Editing a minibinder against a Sphingomonas DUF3828 protein

The starting design is a 70-residue minibinder that rests its first helix, a loop and its first strand against a DUF3828 domain-containing protein from Sphingomonas. All structures and binding effects here come from computer models, and none has been measured.

Target: MRWRAASLLVAAGWLWAGVAPAAQQSAEDYVLSIYEVLPDSDWTKLHYAPKLDVLIRRDQACAKATRAICRLDFDPLCGCQDFAGDYRLESIRSLSATRVEVVIDNGGRQVITIDLEPLGARWAIADIHHKDVPSLVALLSRDVSKE

Starting design: MDRDFAERFFRFQIEKQGPEARLFIDDQDFTFRRDGDRYIVANDNGEREVPADSVDETVERIVDAVEELL

Predicted complex (target, then binder):
């Protein structure tokens, strides 16, 4: 005689709470947006990951205070001083979900690798690599005597 | 190759770049050039000619040609 009703728990809704993907834009598509406008852009104003942003700002402050080059005297996105009318974007390809290879020609072919990390809803540049600067983070991390 | 990215890339080439380029696509070397009223896309597998019509049609046909050559 008498036992009370079984309860079925339906909690599926909480398991599938909708979260928009943090990076809806592919790494390739993001890097293309940078290089499409590169000759007309201020590379110091790009969206950098926190570590690299601090290092860039430190080098800018050093250069301002000393009125001289401290660490970086070129645009790291191209490995160049200036853009002539011969800038060409030859390729962009993903090496991984967060690493993109770029080939440009600006008075010579340059191969540049961009490391990205998600920062909020967007990609941020975490490091830049090319033949003469194996790591921008490493270059900007160097101690200089005038600091 | 992601088609939306490829179409955006070639649109940039047509609209903003000069008439000749060396390109890397899926680890293969391509040449891309304008020749009069058409574009030529080539790799070690061959060559394709694409009429230079509207930018939208031209971009779609170039990406089709690249995919055929891969």
């Amino acid at each position: 005689m008498r036992w009370r009703a079984a309860s079925l728990l339906v909690a599926a809704g909480w398991l599938w709470a909708g979260v928009a993907p943090a990076a809806q834009q592919s790494a390739e598509d993001y890097v293309l947006s940078i290089y499409e406008v590169l000759p007309d852009s201020d590379w110091t104003k790009l969206h950098y990951a926190p570590k690299l942003d601090v290092l860039i700002r430190r080098d800018q402050a050093c250069a301002k205070a000393t009125r001289a080059i401290c660490r970086l005297d070129f645009d790291p996105l191209c490995g160049c001083q200036d853009f002539a009318g011969d800038y060409r974007l030859e390729s962009i390809r993903s090496l991984s979900a967060t690493r993109v290879e770029v080939v440009i020609d600006n008075g010579g072919r340059q191969v540049i690798t961009i490391d990205l990390e998600p920062l909020g809803a967007r990609w941020a540049i975490a490091d830049i690599h090319h033949k003469d600067v194996p790591s921008l983070v490493a270059l900007l991390s160097r101690d200089v005597s005038k600091e | 190759m992601d088609r939306d990215f490829a179409e955006r890339f070639f649109r940039f080439q047509i609209e903003k770049q000069g008439p000749e380029a060396r390109l890397f696509i899926d680890d293969q070397d391509f040449t891309f050039r304008r020749d009069g009223d058409r574009y030529i896309v080539a790799n070690d597998n061959g060559e394709r000619e694409v009429p230079a019509d509207s930018v939208d049609e031209t971009v779609e046909r170039i990406v089709d040609a690249v995919e055929e050559l891969l």

On the binder's helix, Phe5, Phe9 and Phe12 cover a patch that includes the target's Leu32, Leu89 and Ile92. The binder's Arg8 forms salt bridges with Asp29 and Glu36 on a target helix, and its Gln13 hydrogen-bonds to the backbone of the target's Leu89. The binder's loop and strand follow the target strand running from Arg88 to Arg93. Every edit is made in the binder, and each mutant is compared with the baseline, the best design so far.

Mutant 1. Per the model, changing phenylalanine 12 to methionine probably lowers affinity for the target sharply. In the baseline, Phe12 lies against the target's Glu36 and Leu89. Methionine is also hydrophobic, but it is slimmer and more flexible, and this version of the interface may depend on the rigid ring. The model cannot place the mutant reliably, so there are no new contacts to check that idea against. Phe12 stays.

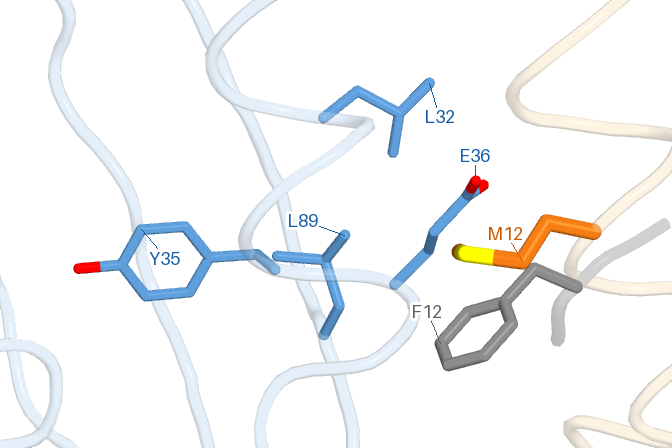
Phenylalanine 12 to methionine beside the target's Leu32, Tyr35, Glu36 and Leu89, with the old side chain gray, the new one orange and target residues blue. In every panel, a dashed line is a polar contact in that particular model; the text follows the consensus of the predictions, so the two can differ.

Mutant 2. The leucine 23 to isoleucine variant is predicted to show weaker binding than the baseline. Leu23 rests on the target's Glu90, whereas Ile23 only grazes Glu90 and Ile92. The binder's Arg22 gains a backbone hydrogen bond with Glu90, but its Arg8 lets go of the target's Ser33, its Phe9 leaves Ser91, and its Asp27 loses a salt bridge with Arg93. Isoleucine branches closer to the backbone than leucine, which may shift how the strand sits. The edit is dropped.

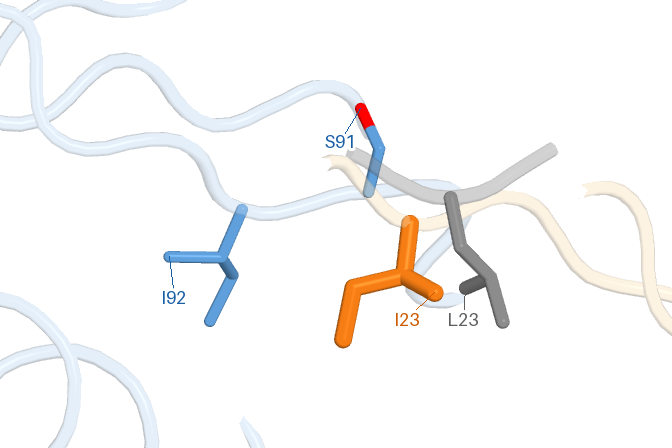
Leucine 23 to isoleucine near the target's Ser91 and Ile92, with the old binder overlaid on the new pose.

Mutant 3. Changing glycine 18 to serine, glutamate 20 to tyrosine and arginine 38 to lysine is predicted to render the binder more potent at binding the target. Positions 18 and 20 both give up backbone hydrogen bonds to the target's Arg88. Ser18 just brushes that residue, Tyr20 lies against the target's Glu90, and position 38 makes no lasting contact before or after. Replacing an acid with an aromatic ring near Glu90 plausibly trades repulsion for packing, although no single edit can be credited.

Contacts also shift along the binder's helix. Lys16 now hydrogen-bonds to the backbone of the target's Gly85, and Phe9 moves from the target's Leu89 to Ile92. Arg8 loses its hydrogen bonds to the target's Ser33 and Asp29 backbone, while the binder's Asp2 comes near that like-charged Asp29. All three edits enter the baseline.

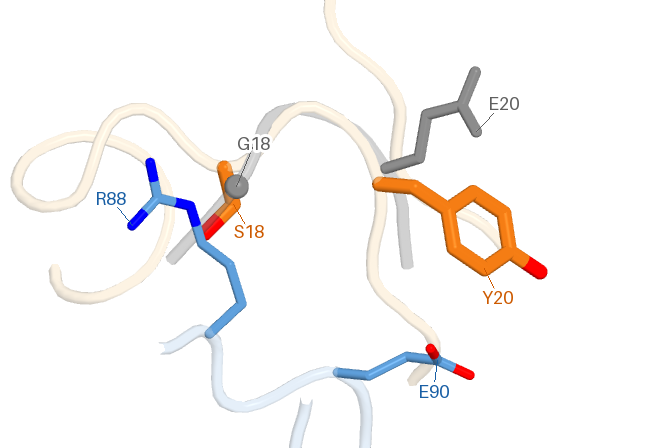
Glutamate 20 to tyrosine and glycine 18 to serine near the target's Arg88 and Glu90, with the old binder overlaid on the new pose.

Mutant 4. Changing glutamine 17 to glutamate should make binding essentially no different in the model. Gln17 touches the target in the starting design, but in the current baseline this loop residue has no persistent contact, and neither does Glu17. The added charge apparently has nothing close enough to attract or repel. The baseline keeps glutamine.

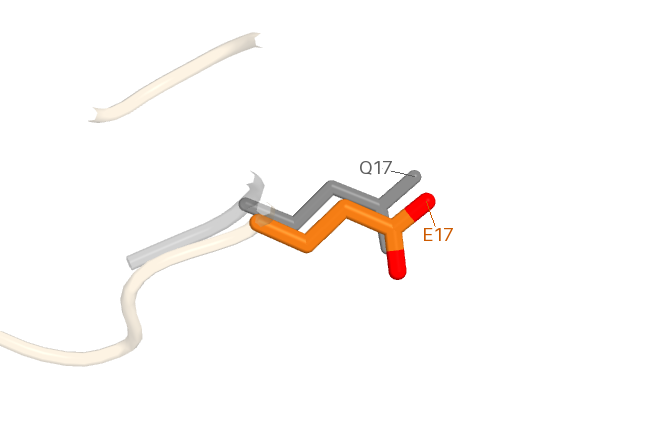
Glutamine 17 to glutamate, with no target residue close enough to show.

Mutant 5. With glutamine 17 changed to phenylalanine, the binder is expected to attach to the target with about equal firmness. The ring finds no steady partner either. A large hydrophobic side chain generally helps only when it has a surface to bury itself against, and position 17 seems to offer none. The baseline is unchanged.

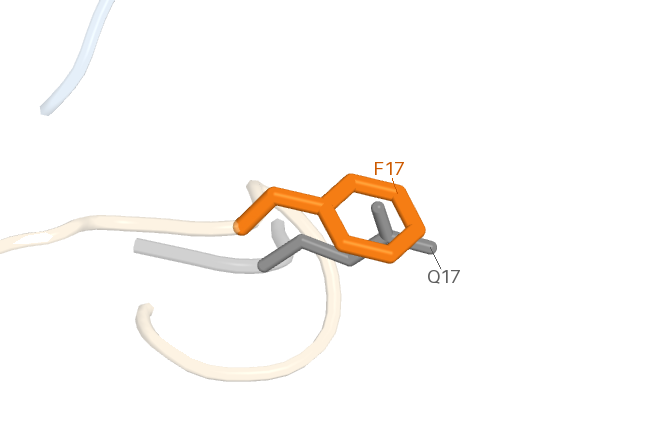
Glutamine 17 to phenylalanine, with no target residue within drawing range.

Mutant 6. Per the model, changing arginine 8 to phenylalanine, glutamine 13 to valine and arginine 22 to glutamate probably lowers affinity a great deal. No dependable pose emerges, so only the old contacts offer clues. Phenylalanine cannot replace Arg8's salt bridges with the target's Asp29 and Glu36, and valine's side chain cannot make Gln13's hydrogen bond to the Leu89 backbone. Position 22, whose backbone pairs with the target's Glu90, also turns negative beside that acid. This mutant cannot tell us which change matters most, and all three are discarded.

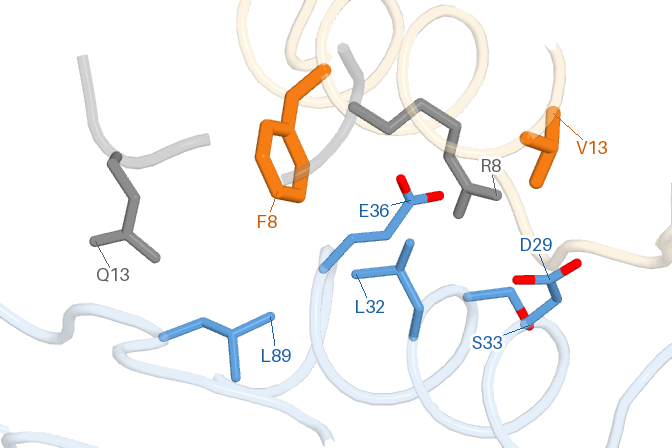
Arginine 8 to phenylalanine and glutamine 13 to valine, with the target's Asp29, Leu32, Ser33, Glu36 and Leu89.

Mutant 7. The alanine 6 to valine variant is predicted to show stronger binding than the baseline. Neither side chain makes steady contact with the target, so the contacts do not explain the gain. The larger valine might steady the helix against the rest of the binder, but that is a guess. Val6 is carried forward.

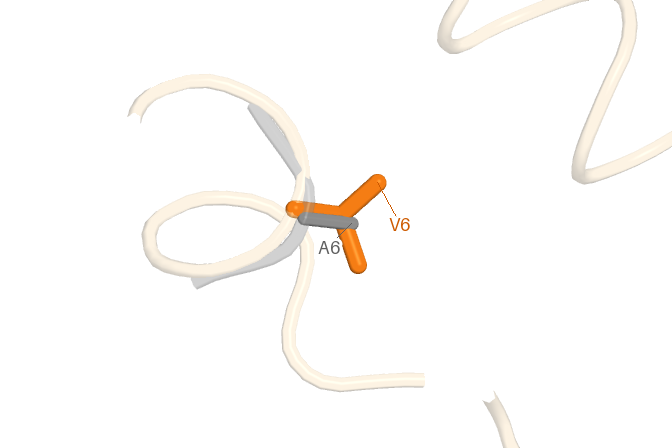
Alanine 6 to valine, with no target residue near enough to appear.

Mutant 8. Changing proline 19 to lysine, leucine 23 to glutamine and phenylalanine 24 to tyrosine renders the binder far less potent in the prediction. In the baseline, Pro19 leans on the target's Arg88, Leu23 skims Ile92 and Phe24 lies against Arg93. Lysine frees a rigid loop position and brings a positive charge toward Arg88, while the other edits make the strand more polar. Any of these could contribute, and the mutant's position on the target is too uncertain to say more. None is kept.

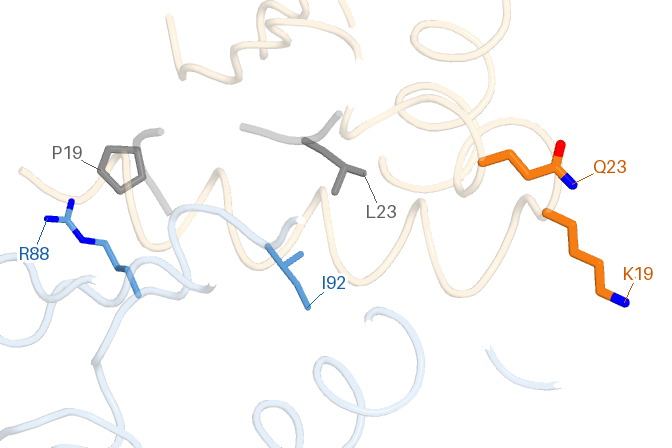
Proline 19 to lysine and leucine 23 to glutamine near the target's Arg88 and Ile92, with the mutant overlaid on the earlier pose.

Mutant 9. Changing arginine 22 to glutamate on its own should leave predicted binding about the same. Glu22 sits near the like charge of the target's Glu90, yet the hydrogen bond between their backbones survives. That bond needs no particular side chain, which may explain why a charge reversal is tolerated. It also suggests that mutant 6 suffers mainly from its other edits. Arg22 remains.

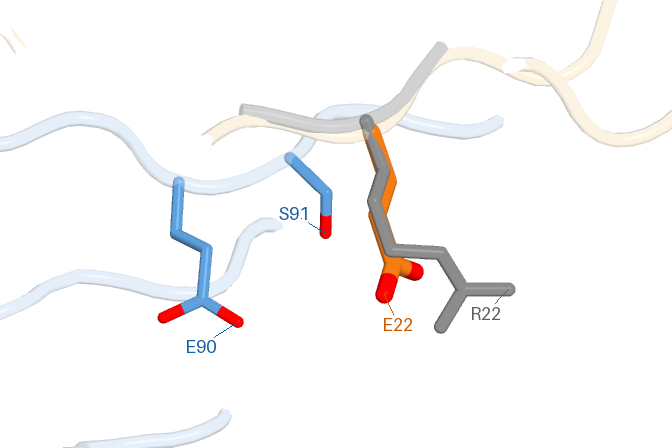
Arginine 22 to glutamate beside the target's Glu90 and Ser91.

Mutant 10. With arginine 8 changed to leucine, the binder is expected to attach much less firmly, and the model settles on no trustworthy arrangement. Arg8 does two jobs: its hydrocarbon stem lies on the target's Leu32, and its charged tip pairs with Asp29 and Glu36. Leucine could imitate the stem but offers nothing to the acids. Since this is the only edit, it is good evidence that the position needs more than hydrophobic contact. The baseline retains Arg8.

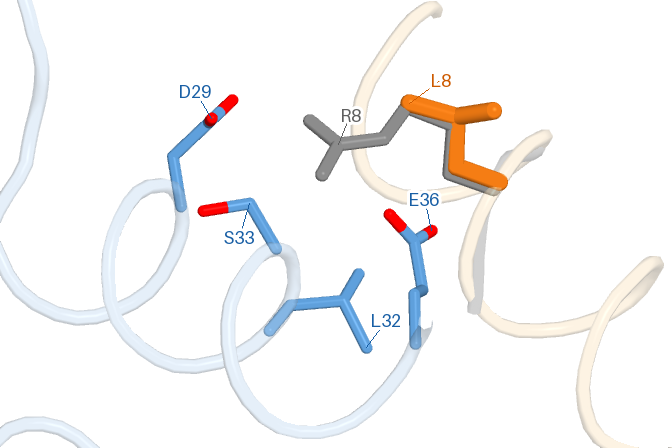
Arginine 8 to leucine near the target's Asp29, Leu32, Ser33 and Glu36, with the mutant overlaid on the earlier pose.

Mutant 11. Per the model, changing phenylalanine 12 to methionine in the present baseline probably boosts affinity. Met12 covers the target's Glu36 and Leu89 just as the ring does, and the binder's Phe9 regains contact with Leu89. The binder's Asp4 also comes near the target's Asp29, a like-charge pairing that does not cancel the gain.

This is the same edit as in mutant 1, with the opposite result. The baseline has since acquired Ser18, Tyr20, Lys38 and Val6, and in that setting a flexible methionine may leave room for Phe9 to share Leu89. An edit's value can depend on the sequence around it. Met12 joins the baseline.

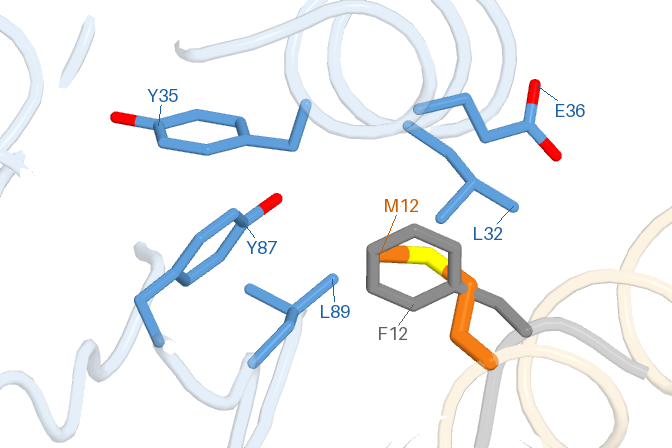
Phenylalanine 12 to methionine among the target's Leu32, Tyr35, Glu36, Tyr87 and Leu89.

Mutant 12. The variant that changes phenylalanine 5 to tryptophan, methionine 12 to alanine and leucine 23 to alanine is expected to bind far more weakly than the baseline. Tryptophan may crowd the spot where Phe5 meets the target's Glu28, Asp29 and Leu32. Alanine is probably too short to take over Met12's contact with Glu36 and Leu89, or Leu23's light touch on Ile92. The model gives no reliable complex, and the effects cannot be separated. The edits are set aside.

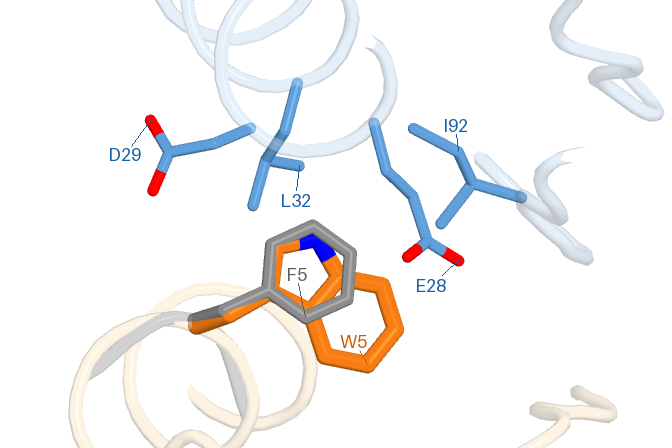
Phenylalanine 5 to tryptophan near the target's Glu28, Asp29, Leu32 and Ile92, with the mutant overlaid on the earlier pose.

Mutant 13. Changing arginine 8 to glutamine, serine 18 to arginine and arginine 22 to lysine is predicted to render the binder much less potent, again without a credible pose. Glutamine is polar but uncharged, so it cannot form salt bridges with the target's Asp29 and Glu36. Arg18 puts a positive charge where serine brushes the target's Arg88, while Lys22 could in principle keep the backbone bond to Glu90. Losing Arg8 is a likely cause, given mutant 10, though it is not isolated here. The baseline stands.

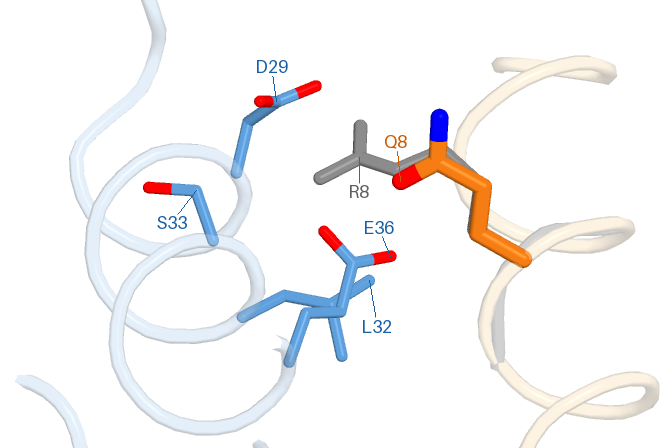
Arginine 8 to glutamine near the target's Asp29, Leu32, Ser33 and Glu36, with the mutant overlaid on the earlier pose.

Mutant 14. Changing methionine 12 to lysine should make modelled binding far weaker. Lys12 still lies against the target's Glu36 but loses Leu89. A positive charge beside an acid looks attractive, yet no salt bridge appears. The likely lesson is that this position needs hydrophobic contact with Leu89, which both phenylalanine and methionine can supply in a suitable background. Met12 stays.

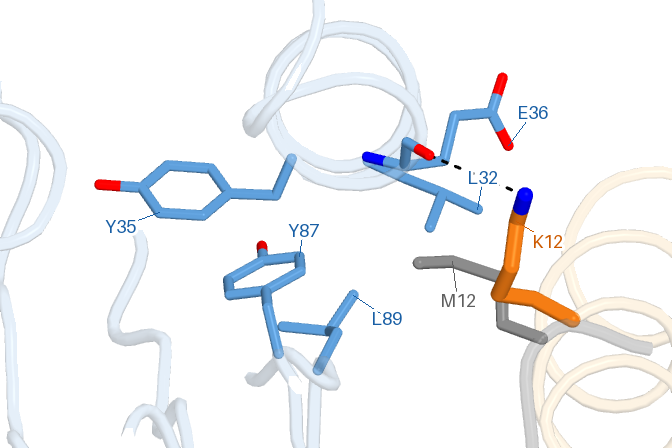
Methionine 12 to lysine among the target's Leu32, Tyr35, Glu36, Tyr87 and Leu89.

Mutant 15. With phenylalanine 5 changed to valine, the binder is predicted to attach less firmly. The ring spans the target's Glu28, Asp29 and Leu32, whereas valine reaches only Asp29. The binder's Tyr20 gains a backbone hydrogen bond to the target's Arg88, apparently too little to offset the lost packing. Being hydrophobic seems insufficient here without the right size and shape. Phe5 is retained.

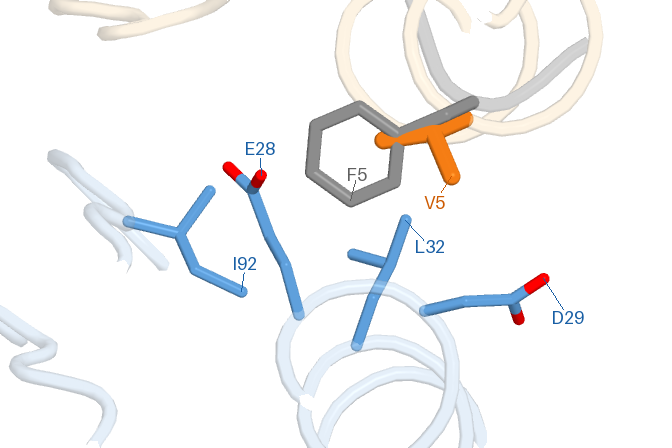
Phenylalanine 5 to valine beside the target's Glu28, Asp29, Leu32 and Ile92.

Mutant 16. Per the model, changing arginine 22 to lysine probably does not alter affinity appreciably. The backbone hydrogen bond with the target's Glu90 persists, as it does with glutamate here. The binder's own Asp29 picks up a salt bridge with the target's Arg93, with no evident net benefit. Position 22 again appears to work mainly through its backbone, and arginine stays.

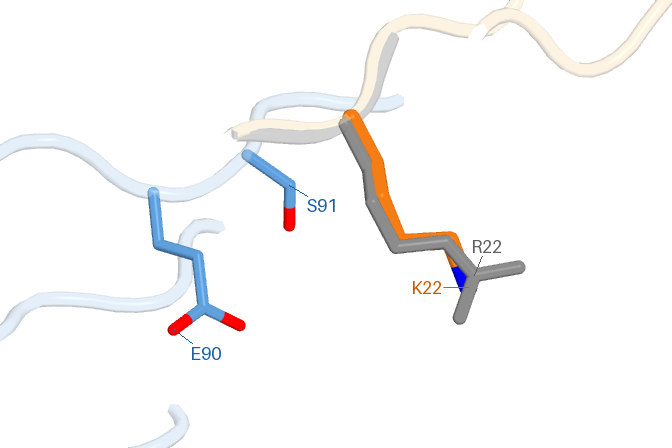
Arginine 22 to lysine beside the target's Glu90 and Ser91.

Mutant 17. The variant that changes glutamine 13 to tyrosine, alanine 21 to lysine and arginine 22 to tyrosine is expected to bind far more weakly than the baseline. Tyrosine is unlikely to reproduce Gln13's hydrogen bond to the backbone of the target's Leu89. Ala21 sits against the target's Glu90, where a long lysine may not fit despite its complementary charge. A ring at position 22 could also disturb the backbone pairing with Glu90. With no convincing pose, these remain possibilities, and the edits are dropped.

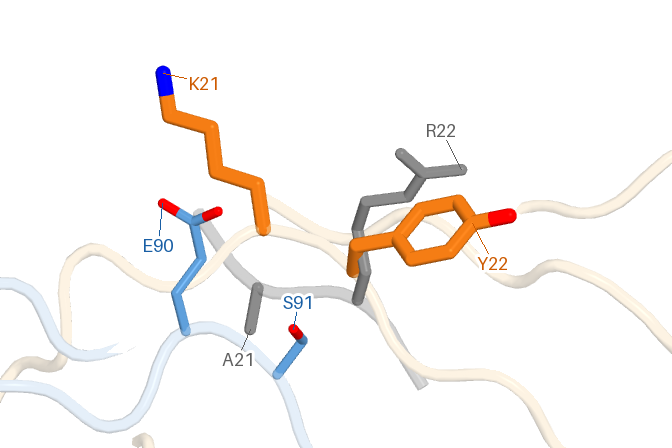
Arginine 22 to tyrosine and alanine 21 to lysine near the target's Glu90 and Ser91, with the mutant overlaid on the earlier pose.

The best design is mutant 11, which carries Val6, Met12, Ser18, Tyr20 and Lys38. The model is confident about its interface and predicts much stronger binding than for the starting design.

Final design: MDRDFVERFFRMQIEKQSPYARLFIDDQDFTFRRDGDKYIVANDNGEREVPADSVDETVERIVDAVEELL

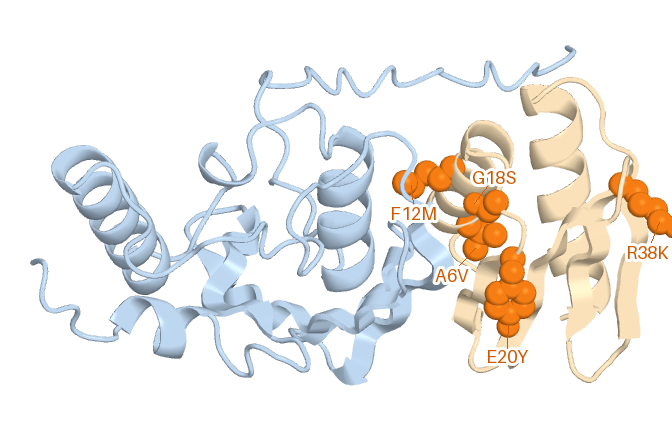
The whole final complex, with the target pale blue, the binder pale orange and the side chains that differ from the start as orange spheres.

Against this target, the predictions favor a binder helix that combines hydrophobic packing with a well-placed positive charge. Position 8 favors arginine, which bridges the target's Asp29 and Glu36, and every mutant lacking it fares far worse. Position 5 suits a phenylalanine broad enough to reach the target's Leu32. Position 12 needs a hydrophobic side chain on the target's Leu89, preferably methionine in the final background, with the binder's Phe9 packing alongside. The binder's Gln13 and Lys16 add hydrogen bonds to the target's backbone at Leu89, Gly85 and Tyr87, though neither is tested alone.

Along the target's strand, the favored design places Pro19 on Arg88, Tyr20 and Ala21 on Glu90, and Phe24 on Arg93. Binder position 22 pairs with Glu90 through its backbone and accepts either charge, while position 17 tolerates both an acid and a ring. The predictions argue against an uncharged residue at position 8, lysine at 12, a side chain as small as valine at 5 and, at least in the starting design, isoleucine at 23.